The starting design is an 82-residue minibinder that lays two helices along a largely helical target, a WXG100 family type VII secretion target from Thermocrispum. Every structure and outcome here is computed, and nothing has been measured.

Target: MDAIRYAYEDIDQVVAYLKQVAQDIMDEANRLRSSVESSMSDWTGDTADMYYKLSDDLVADLQNNKEWLNQAATILKERADAMYEQDHAGARNMPGA

Starting binder: SLKGIVDAAGKNGAKIIAGLRIMNKAQKEMKKIFEENDPDDEDAKKELKELRKIVREARAEVKKAKKEARKEVLKEIEEFLN

A model of the two together, with the target as the first chain:
Amino acid sequence: MDAIRYAYEDIDQVVAYLKQVAQDIMDEANRLRSSVESSMSDWTGDTADMYYKLSDDLVADLQNNKEWLNQAATILKERADAMYEQDHAGARNMPGA
Amino acid sequence: SLKGIVDAAGKNGAKIIAGLRIMNKAQKEMKKIFEENDPDDEDAKKELKELRKIVREARAEVKKAKKEARKEVLKEIEEFLN
């Protein structure tokens, strides 16, 4: 029977959630970078330079985090699509399910 | 499990975001101190030193949570797929 089908919407929701977490992290990282740039745009010196470097290094590091989270979500989505195709192979010739 | 995946991502994502917000608040406070005080003011220098420590600690927590997120999320996905 079709017990596997009840999980397809849950997998799609988890995929969407992982992508949203990745995006939320990057939105916050970009807010930090923009805030630092705005706060220190008229200021030069060792402290300002250090803050720019620290924020830029962290944003770059979190961009890598976004990439692996998106890859994880893609793996889940590909598995869900494979399960959906396998499940629908048996109903292909008689729509009404 | 799917719940395990959600929990791992959510917990560590929240820690990352919280750390980023601490860093942002701290840098705004540092800017305010720079704008409002003589650079030789000893109380201002002490406060800036504390804020730099807070920024450094929050950045370290973000990096730690990033590593834990990757480890825990991938573990939960592997368990779900197997």
């Amino acid at each position: 029977m079709d017990a596997i089908r009840y999980a397809y919407e849950d997998i799609d929701q988890v995929v969407a959630y992982l992508k949203q977490v990745a995006q939320d992290i990057m939105d916050e990282a970009n807010r930090l970078r923009s805030s630092v740039e705005s706060s220190m745009s008229d200021w030069t010196g060792d402290t300002a330079d250090m803050y720019y470097k620290l924020s830029d290094d962290l944003v770059a590091d979190l961009q890598n985090n976004k990439e692996w989270l998106n890859q994880a979500a893609t793996i889940l989505k590909e598995r869900a699509d494979a399960m959906y195709e396998q499940d629908h192979a048996g109903a292909r010739n008689m729509p009404g399910a | 499990s799917l719940k395990g995946i959600v929990d791992a991502a959510g917990k560590n994502g929240a820690k990352i975001i919280a750390g980023l917000r601490i860093m942002n608040k701290a840098q705004k406070e540092m800017k305010k101190i720079f704008e409002e005080n003589d650079p030789d003011d000893e109380d201002a220098k002490k406060e800036l030193k504390e804020l730099r420590k807070i920024v450094r600690e929050a950045r370290a927590e973000v990096k730690k949570a990033k590593k834990e997120a990757r480890k825990e999320v991938l573990k939960e996905i592997e368990e779900f797929l197997n």

The binder's first helix runs from around target Ile11 to Trp43. Its second returns along target Leu58, Leu62 and Trp68, ending near Arg79.

Is binding tighter or looser after the binder swap p.Lys63Glu? Neither, really, in the prediction. This second-helix lysine only grazes target Leu58 and Asp61. Glutamate puts a like charge near that aspartate, apparently at little cost on the interface's fringe. Only improvements are carried forward, so the starting design stays.

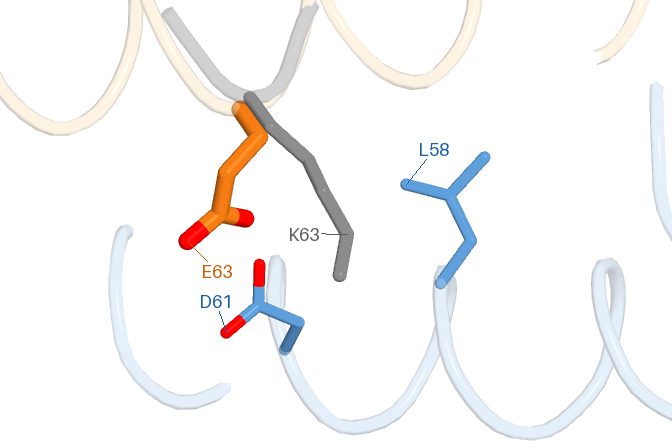
Binder swap p.Lys63Glu, with the old side chain gray, the new one orange, and target Leu58 and Asp61 blue. Dashes in these pictures mark polar contacts in a single prediction; the description keeps to bonds found in a majority of the models.

What verdict would you give p.Met23Ala, p.Gln27Glu and p.Leu74Asn? Unfavourable; predicted binding goes down. Alanine keeps target Leu32 but no longer reaches Leu58, and glutamate trades hydrogen bonds to target Ser35 and Ser39 for one to Tyr51. Binder position 74 hardly meets the target either way. The first-helix losses are plausible causes, though neither is isolated.

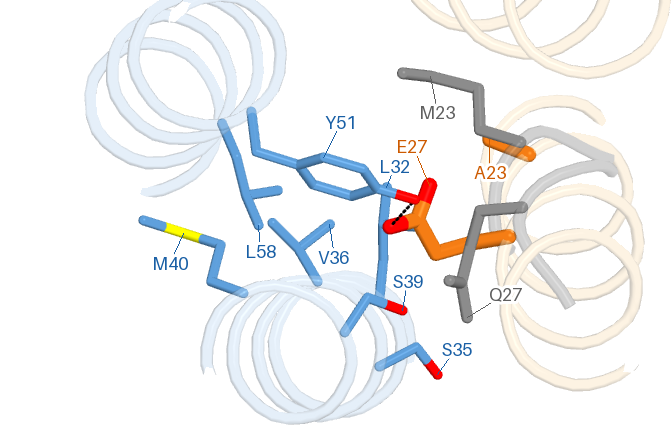
Swaps p.Gln27Glu and p.Met23Ala near target Leu32, Ser35, Ser39, Tyr51 and Leu58.

Would the p.Lys66Ser mutant bind less well than the best design so far? No, it is predicted to bind about as well. Lysine's salt bridge to target Asp61 goes, but serine hydrogen-bonds to target Asn65, which may compensate.

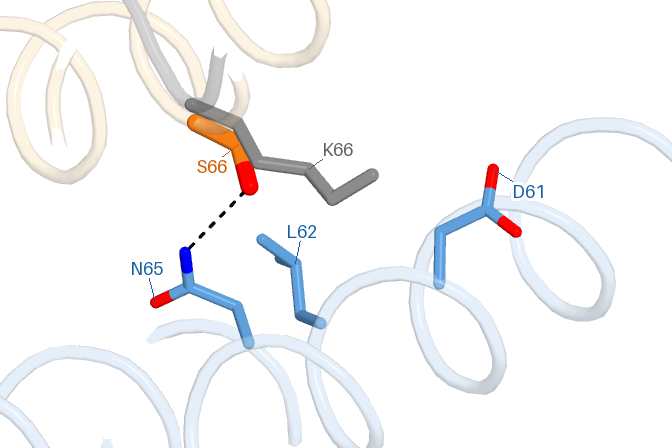
Swap p.Lys66Ser near target Asp61, Leu62 and Asn65.

Tighter or looser after p.Arg70Asn? Predicted binding hardly moves. Like arginine, asparagine rests against target Trp68, and it adds a hydrogen bond to Asn65, so a long, charged side chain seems optional here.

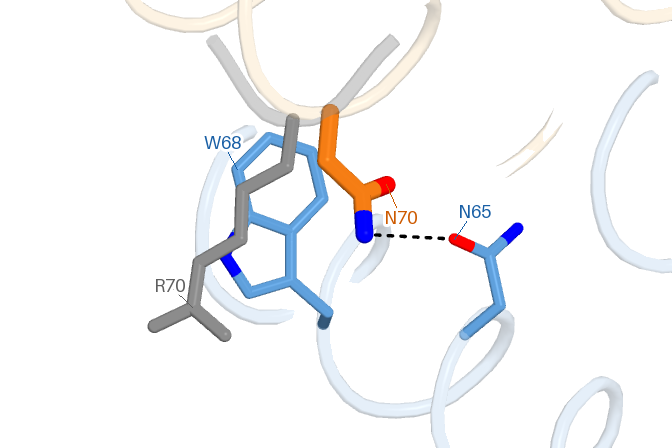
Swap p.Arg70Asn beside target Asn65 and Trp68.

How would you judge p.Leu2Met, p.Ile16Leu and p.Arg70Lys? Unfavourable; modelled binding falls. Methionine retains target Asp10, Ile11 and Val14, and lysine retains target Trp68. Leucine holds target Ile25 but loses Leu62, hinting that hydrophobic shape matters, although any of these swaps could contribute.

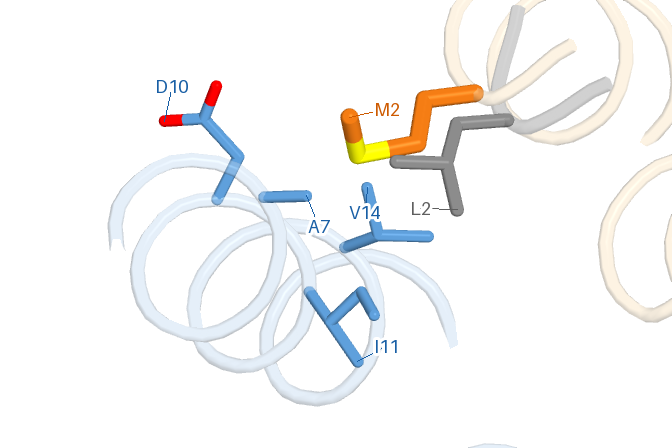
Swap p.Leu2Met near target Asp10, Ile11 and Val14.

Would p.Ala69Trp weaken binding? No, the prediction is about level. Alanine only brushes target Trp68, whereas tryptophan meets Val21, Asn65, Trp68 and Leu69. Losses elsewhere, including binder Val62's contact with target Leu62, may cancel the gain.

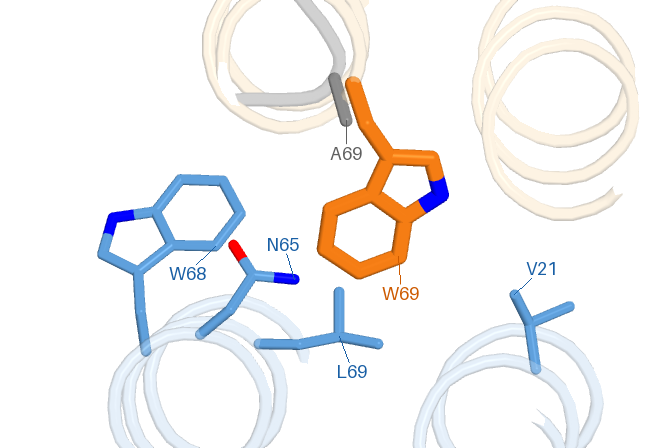
Swap p.Ala69Trp among target Val21, Asn65, Trp68 and Leu69.

Does p.Arg21Val tighten or loosen binding? Neither, as modelled. Valine still touches target Glu28 but cannot form arginine's salt bridge, suggesting that this charge pair contributes little overall.

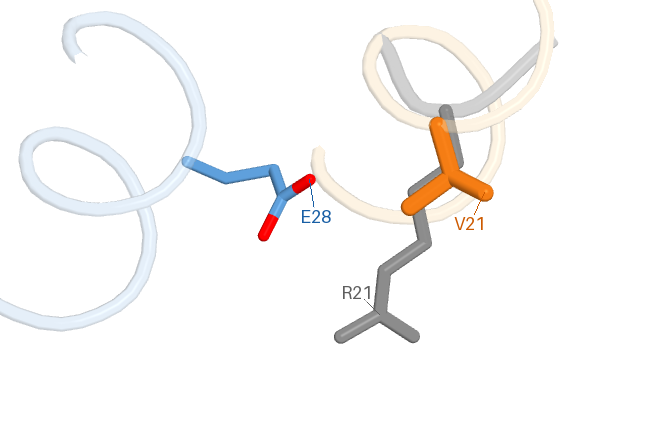
Swap p.Arg21Val beside target Glu28.

What is your verdict on p.Met30Arg, p.Lys31Glu and p.Val62Asp? Very unfavourable; predicted binding drops sharply. Arginine stays against target Tyr51, and glutamate hydrogen-bonds to target Ser35, which binder Asn24 releases. Aspartate gives up valine's contacts with target Leu58 and Leu62. A charge facing those leucines is probably costly, but the blame may be shared.

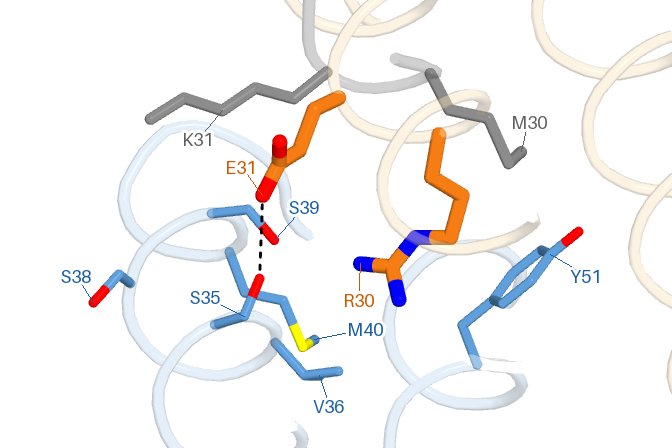
Swaps p.Met30Arg and p.Lys31Glu near target Ser35, Ser39 and Tyr51.

Would the p.Leu81Phe mutant bind less well? No, it is predicted to bind better. Near the binder's C-terminus, leucine lies against target Arg79, while phenylalanine also reaches Leu76, Ala80 and Met83. The broad ring seems to suit this mostly hydrophobic patch, and the mutant becomes the best design so far.

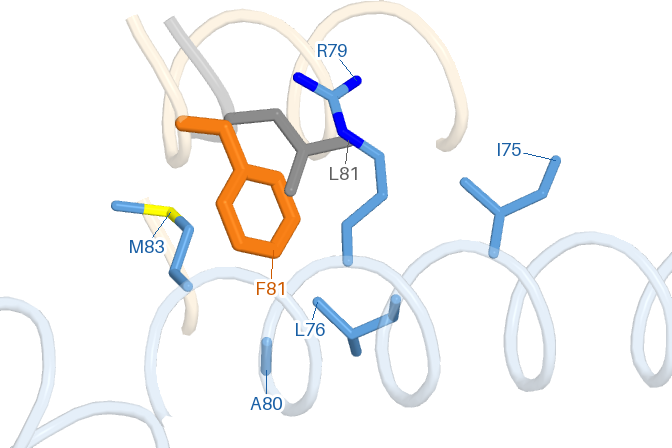
Swap p.Leu81Phe near target Leu76, Arg79, Ala80 and Met83.

Tighter or looser with p.Val6Ile, p.Arg21Lys and p.Val62Ala? Neither, by prediction. Isoleucine keeps target Val14 and Tyr17, lysine lacks the salt bridge to target Glu28, and alanine holds target Leu58 but not Leu62. Binder position 62 apparently tolerates a smaller nonpolar residue.

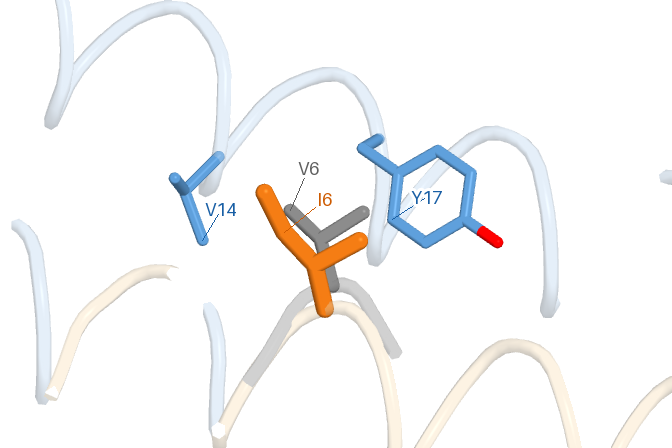
Swap p.Val6Ile beside target Val14 and Tyr17.

How would you rate p.Val6Ala, p.Phe34Lys and p.Ala69Gln? Favourable; predicted binding goes up. Phenylalanine sits against Trp43 and Thr44 in the target's loop. Lysine keeps target Trp43 while adding a salt bridge to Asp46 and a hydrogen bond to the Ser39 backbone, and binder Pro39, Ala44 and Leu48 close around that tryptophan.

Glutamine hydrogen-bonds to target Asn65 and touches Leu69, while the new alanine keeps target Tyr17 but loses Val14. No swap can claim the credit alone, and all three join the best design so far.

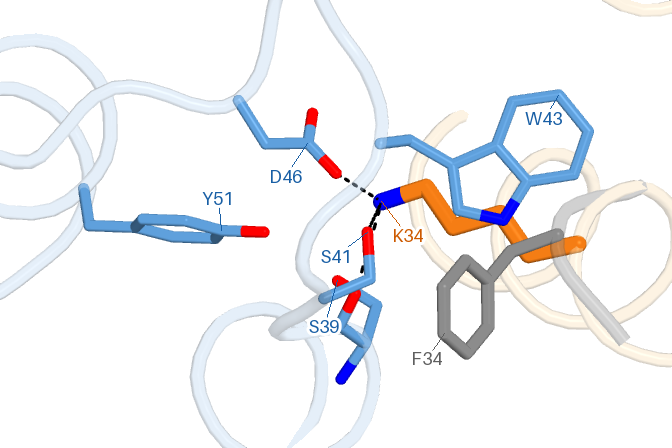
Swap p.Phe34Lys near target Ser39, Trp43 and Asp46, with the old binder overlaid on the new pose.

Would p.Leu20Lys, p.Lys34Arg and p.Gln69Ile weaken binding? Yes, greatly, in the prediction. Binder Leu20 normally nestles against target Glu28, Ala29 and Leu62, where a charge may be hard to bury, and the other swaps replace newly gained polar partners. The mutant cannot be placed reliably, so its contacts offer no explanation.

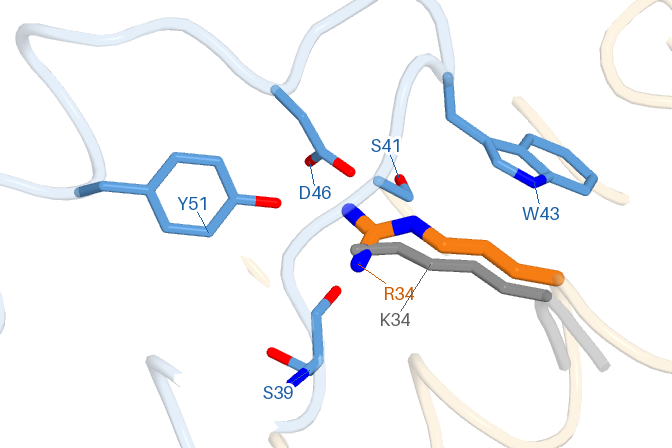
Swap p.Lys34Arg near target Ser39, Trp43 and Asp46, with the mutant overlaid on the earlier design's pose.

Tighter or looser after p.Leu20Gln, p.Arg52Glu and p.Val73Gly? Far looser, as computed. Glutamine hydrogen-bonds to the target's Ile25 backbone but loses Ala29, glutamate forfeits the salt bridge to target Asp46, and glycine all but leaves target Trp68. Lost hydrophobic packing and glycine's tendency to destabilise helices could both contribute.

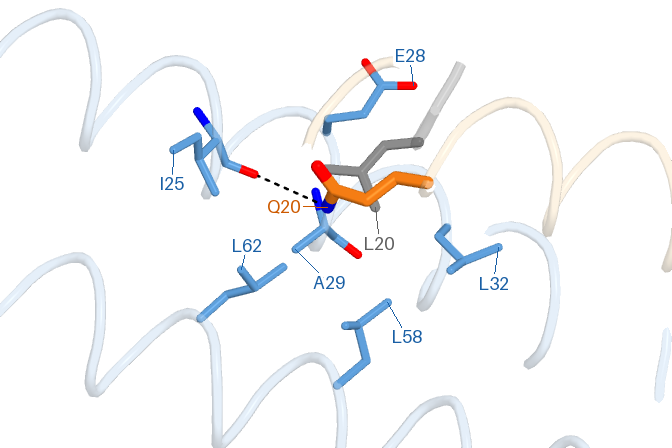
Swap p.Leu20Gln near target Ile25, Glu28, Ala29 and Leu62.

What verdict fits p.Ile33Trp? Neutral; predicted binding is flat. The new ring leans on target Trp43, which isoleucine scarcely reaches. In a possible trade-off, binder Pro39 leaves that tryptophan and binder Lys34 loses its polar links to target Ser39 and Asp46.

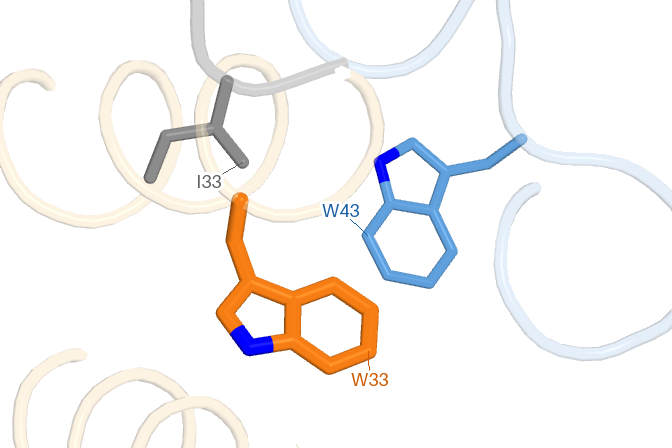
Swap p.Ile33Trp beside target Trp43.

Would a mutant with p.Leu20Lys, p.Pro39Thr and p.Phe81His bind less well? Yes, it is predicted to bind far less well. The binder shifts, with lysine finding a salt bridge to target Asp61 as the first helix sheds contacts with target Ile25, Leu32 and Val36. Threonine lets go of target Trp43, and histidine keeps only target Arg79. The new charge pair seems a poor exchange for so much packing.

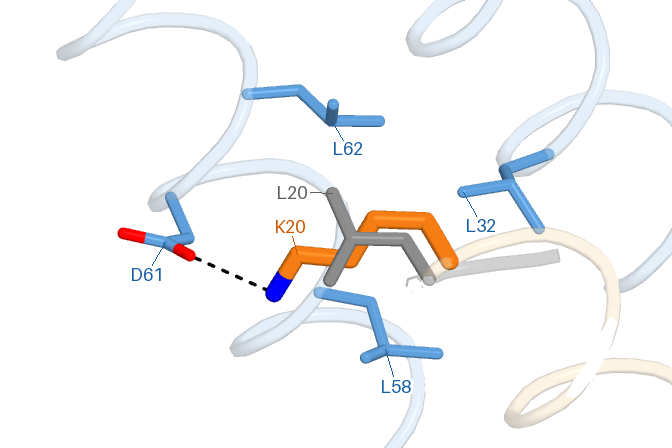
Swap p.Leu20Lys near target Leu58, Asp61 and Leu62, with the old binder overlaid on the new pose.

Does p.Arg52His make binding tighter or looser? Neither is predicted. Arginine hydrogen-bonds to the target's Thr44 backbone and pairs with Asp46. Histidine instead lies against target Trp43 and Tyr51 and hydrogen-bonds to the latter, apparently an even trade.

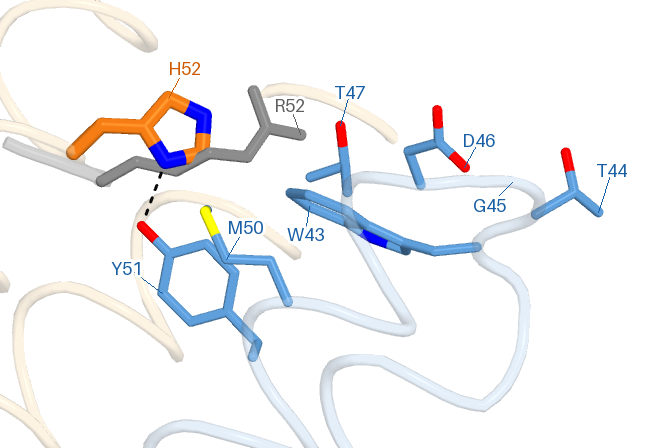
Swap p.Arg52His near target Trp43, Thr44, Asp46 and Tyr51.

How would you judge p.Arg52Met? Neutral; modelled binding holds steady. Methionine replaces arginine's polar links with packing against target Thr47, Met50 and Tyr51, suggesting that this site accepts quite different chemistries.

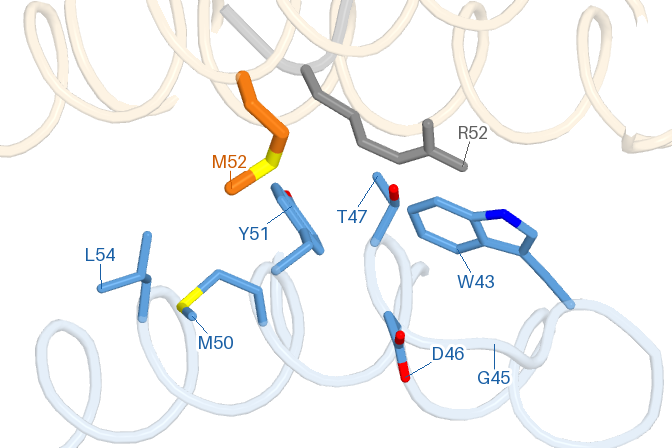
Swap p.Arg52Met near target Asp46, Thr47, Met50 and Tyr51.

Would the p.Lys66Phe mutant bind less well than the best design so far? Yes, predicted binding weakens. The ring touches target Asp61, Leu62 and Asn65 but cannot form the salt bridge, and binder Lys34 and Arg52 lose hydrogen bonds around the target's loop. Serine gives up that bridge harmlessly in the starting design, so a bulky nonpolar ring may be the real problem.

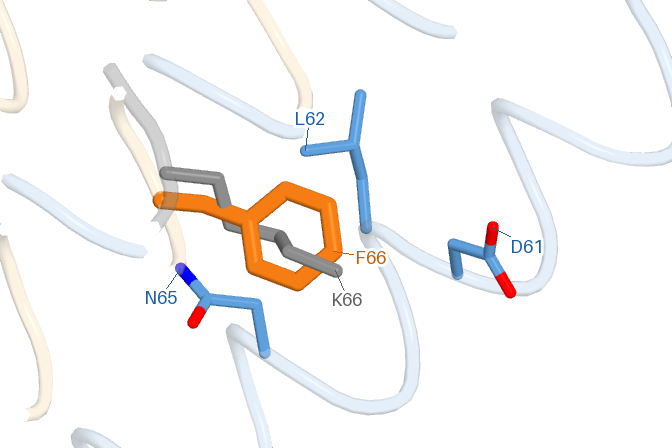
Swap p.Lys66Phe near target Asp61, Leu62 and Asn65.

Tighter or looser after p.Ile17Ala, p.Arg52Lys and p.Arg70Lys? Looser, by prediction. Alanine surrenders nearly all of isoleucine's packing against target Asp24, Ile25 and Glu28. Binder Lys52 bonds to target Thr47 in place of Thr44 and Asp46, and binder Lys70 keeps target Trp68 without the hydrogen bonds to Asn64 and Asn65. The missing isoleucine is a likely cause, though both mutants carrying p.Arg70Lys fare worse.

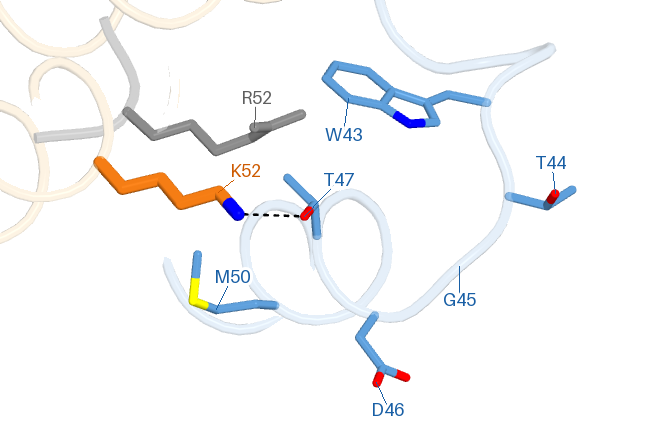
Swap p.Arg52Lys near target Thr44, Asp46, Thr47 and Met50.

The best design overall carries p.Val6Ala, p.Phe34Lys, p.Ala69Gln and p.Leu81Phe. It is predicted to bind far better than the start, and its interface is modelled with confidence.

Final binder: SLKGIADAAGKNGAKIIAGLRIMNKAQKEMKKIKEENDPDDEDAKKELKELRKIVREARAEVKKAKKEQRKEVLKEIEEFFN

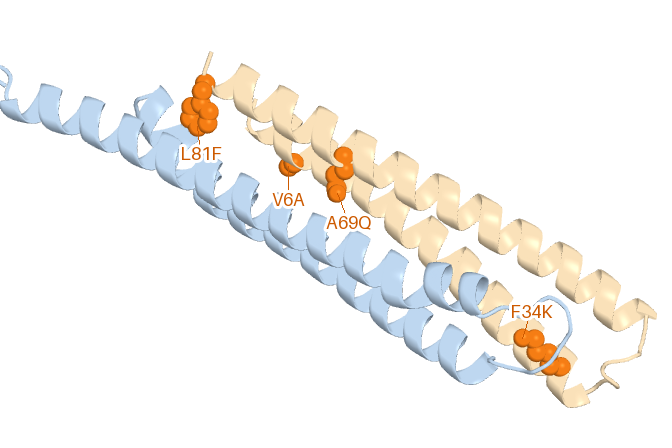
The final complex, with the target pale blue, the binder pale orange and the side chains that differ from the start as orange spheres.

So what does this target want? The predictions favour a long hydrophobic seam, with binder Ile16, Ile17, Leu20, Met23 and Val62 facing target Ile25, Ala29, Leu32, Leu58 and Leu62. The clearest single gain is phenylalanine at binder position 81, covering the patch from target Leu76 to Met83. They also favour binder Lys34 near target Asp46 and binder Gln69 near target Asn65, though these come as a package with binder Ala6 and closer packing around target Trp43. Binder positions 21, 52 and 63 look more forgiving.

The predictions argue against a bulky ring at binder position 66. They also discourage polar or charged residues at binder position 20, aspartate at 62, and trimming 17 or 23 to alanine, although those warnings all rest on mutants with several swaps.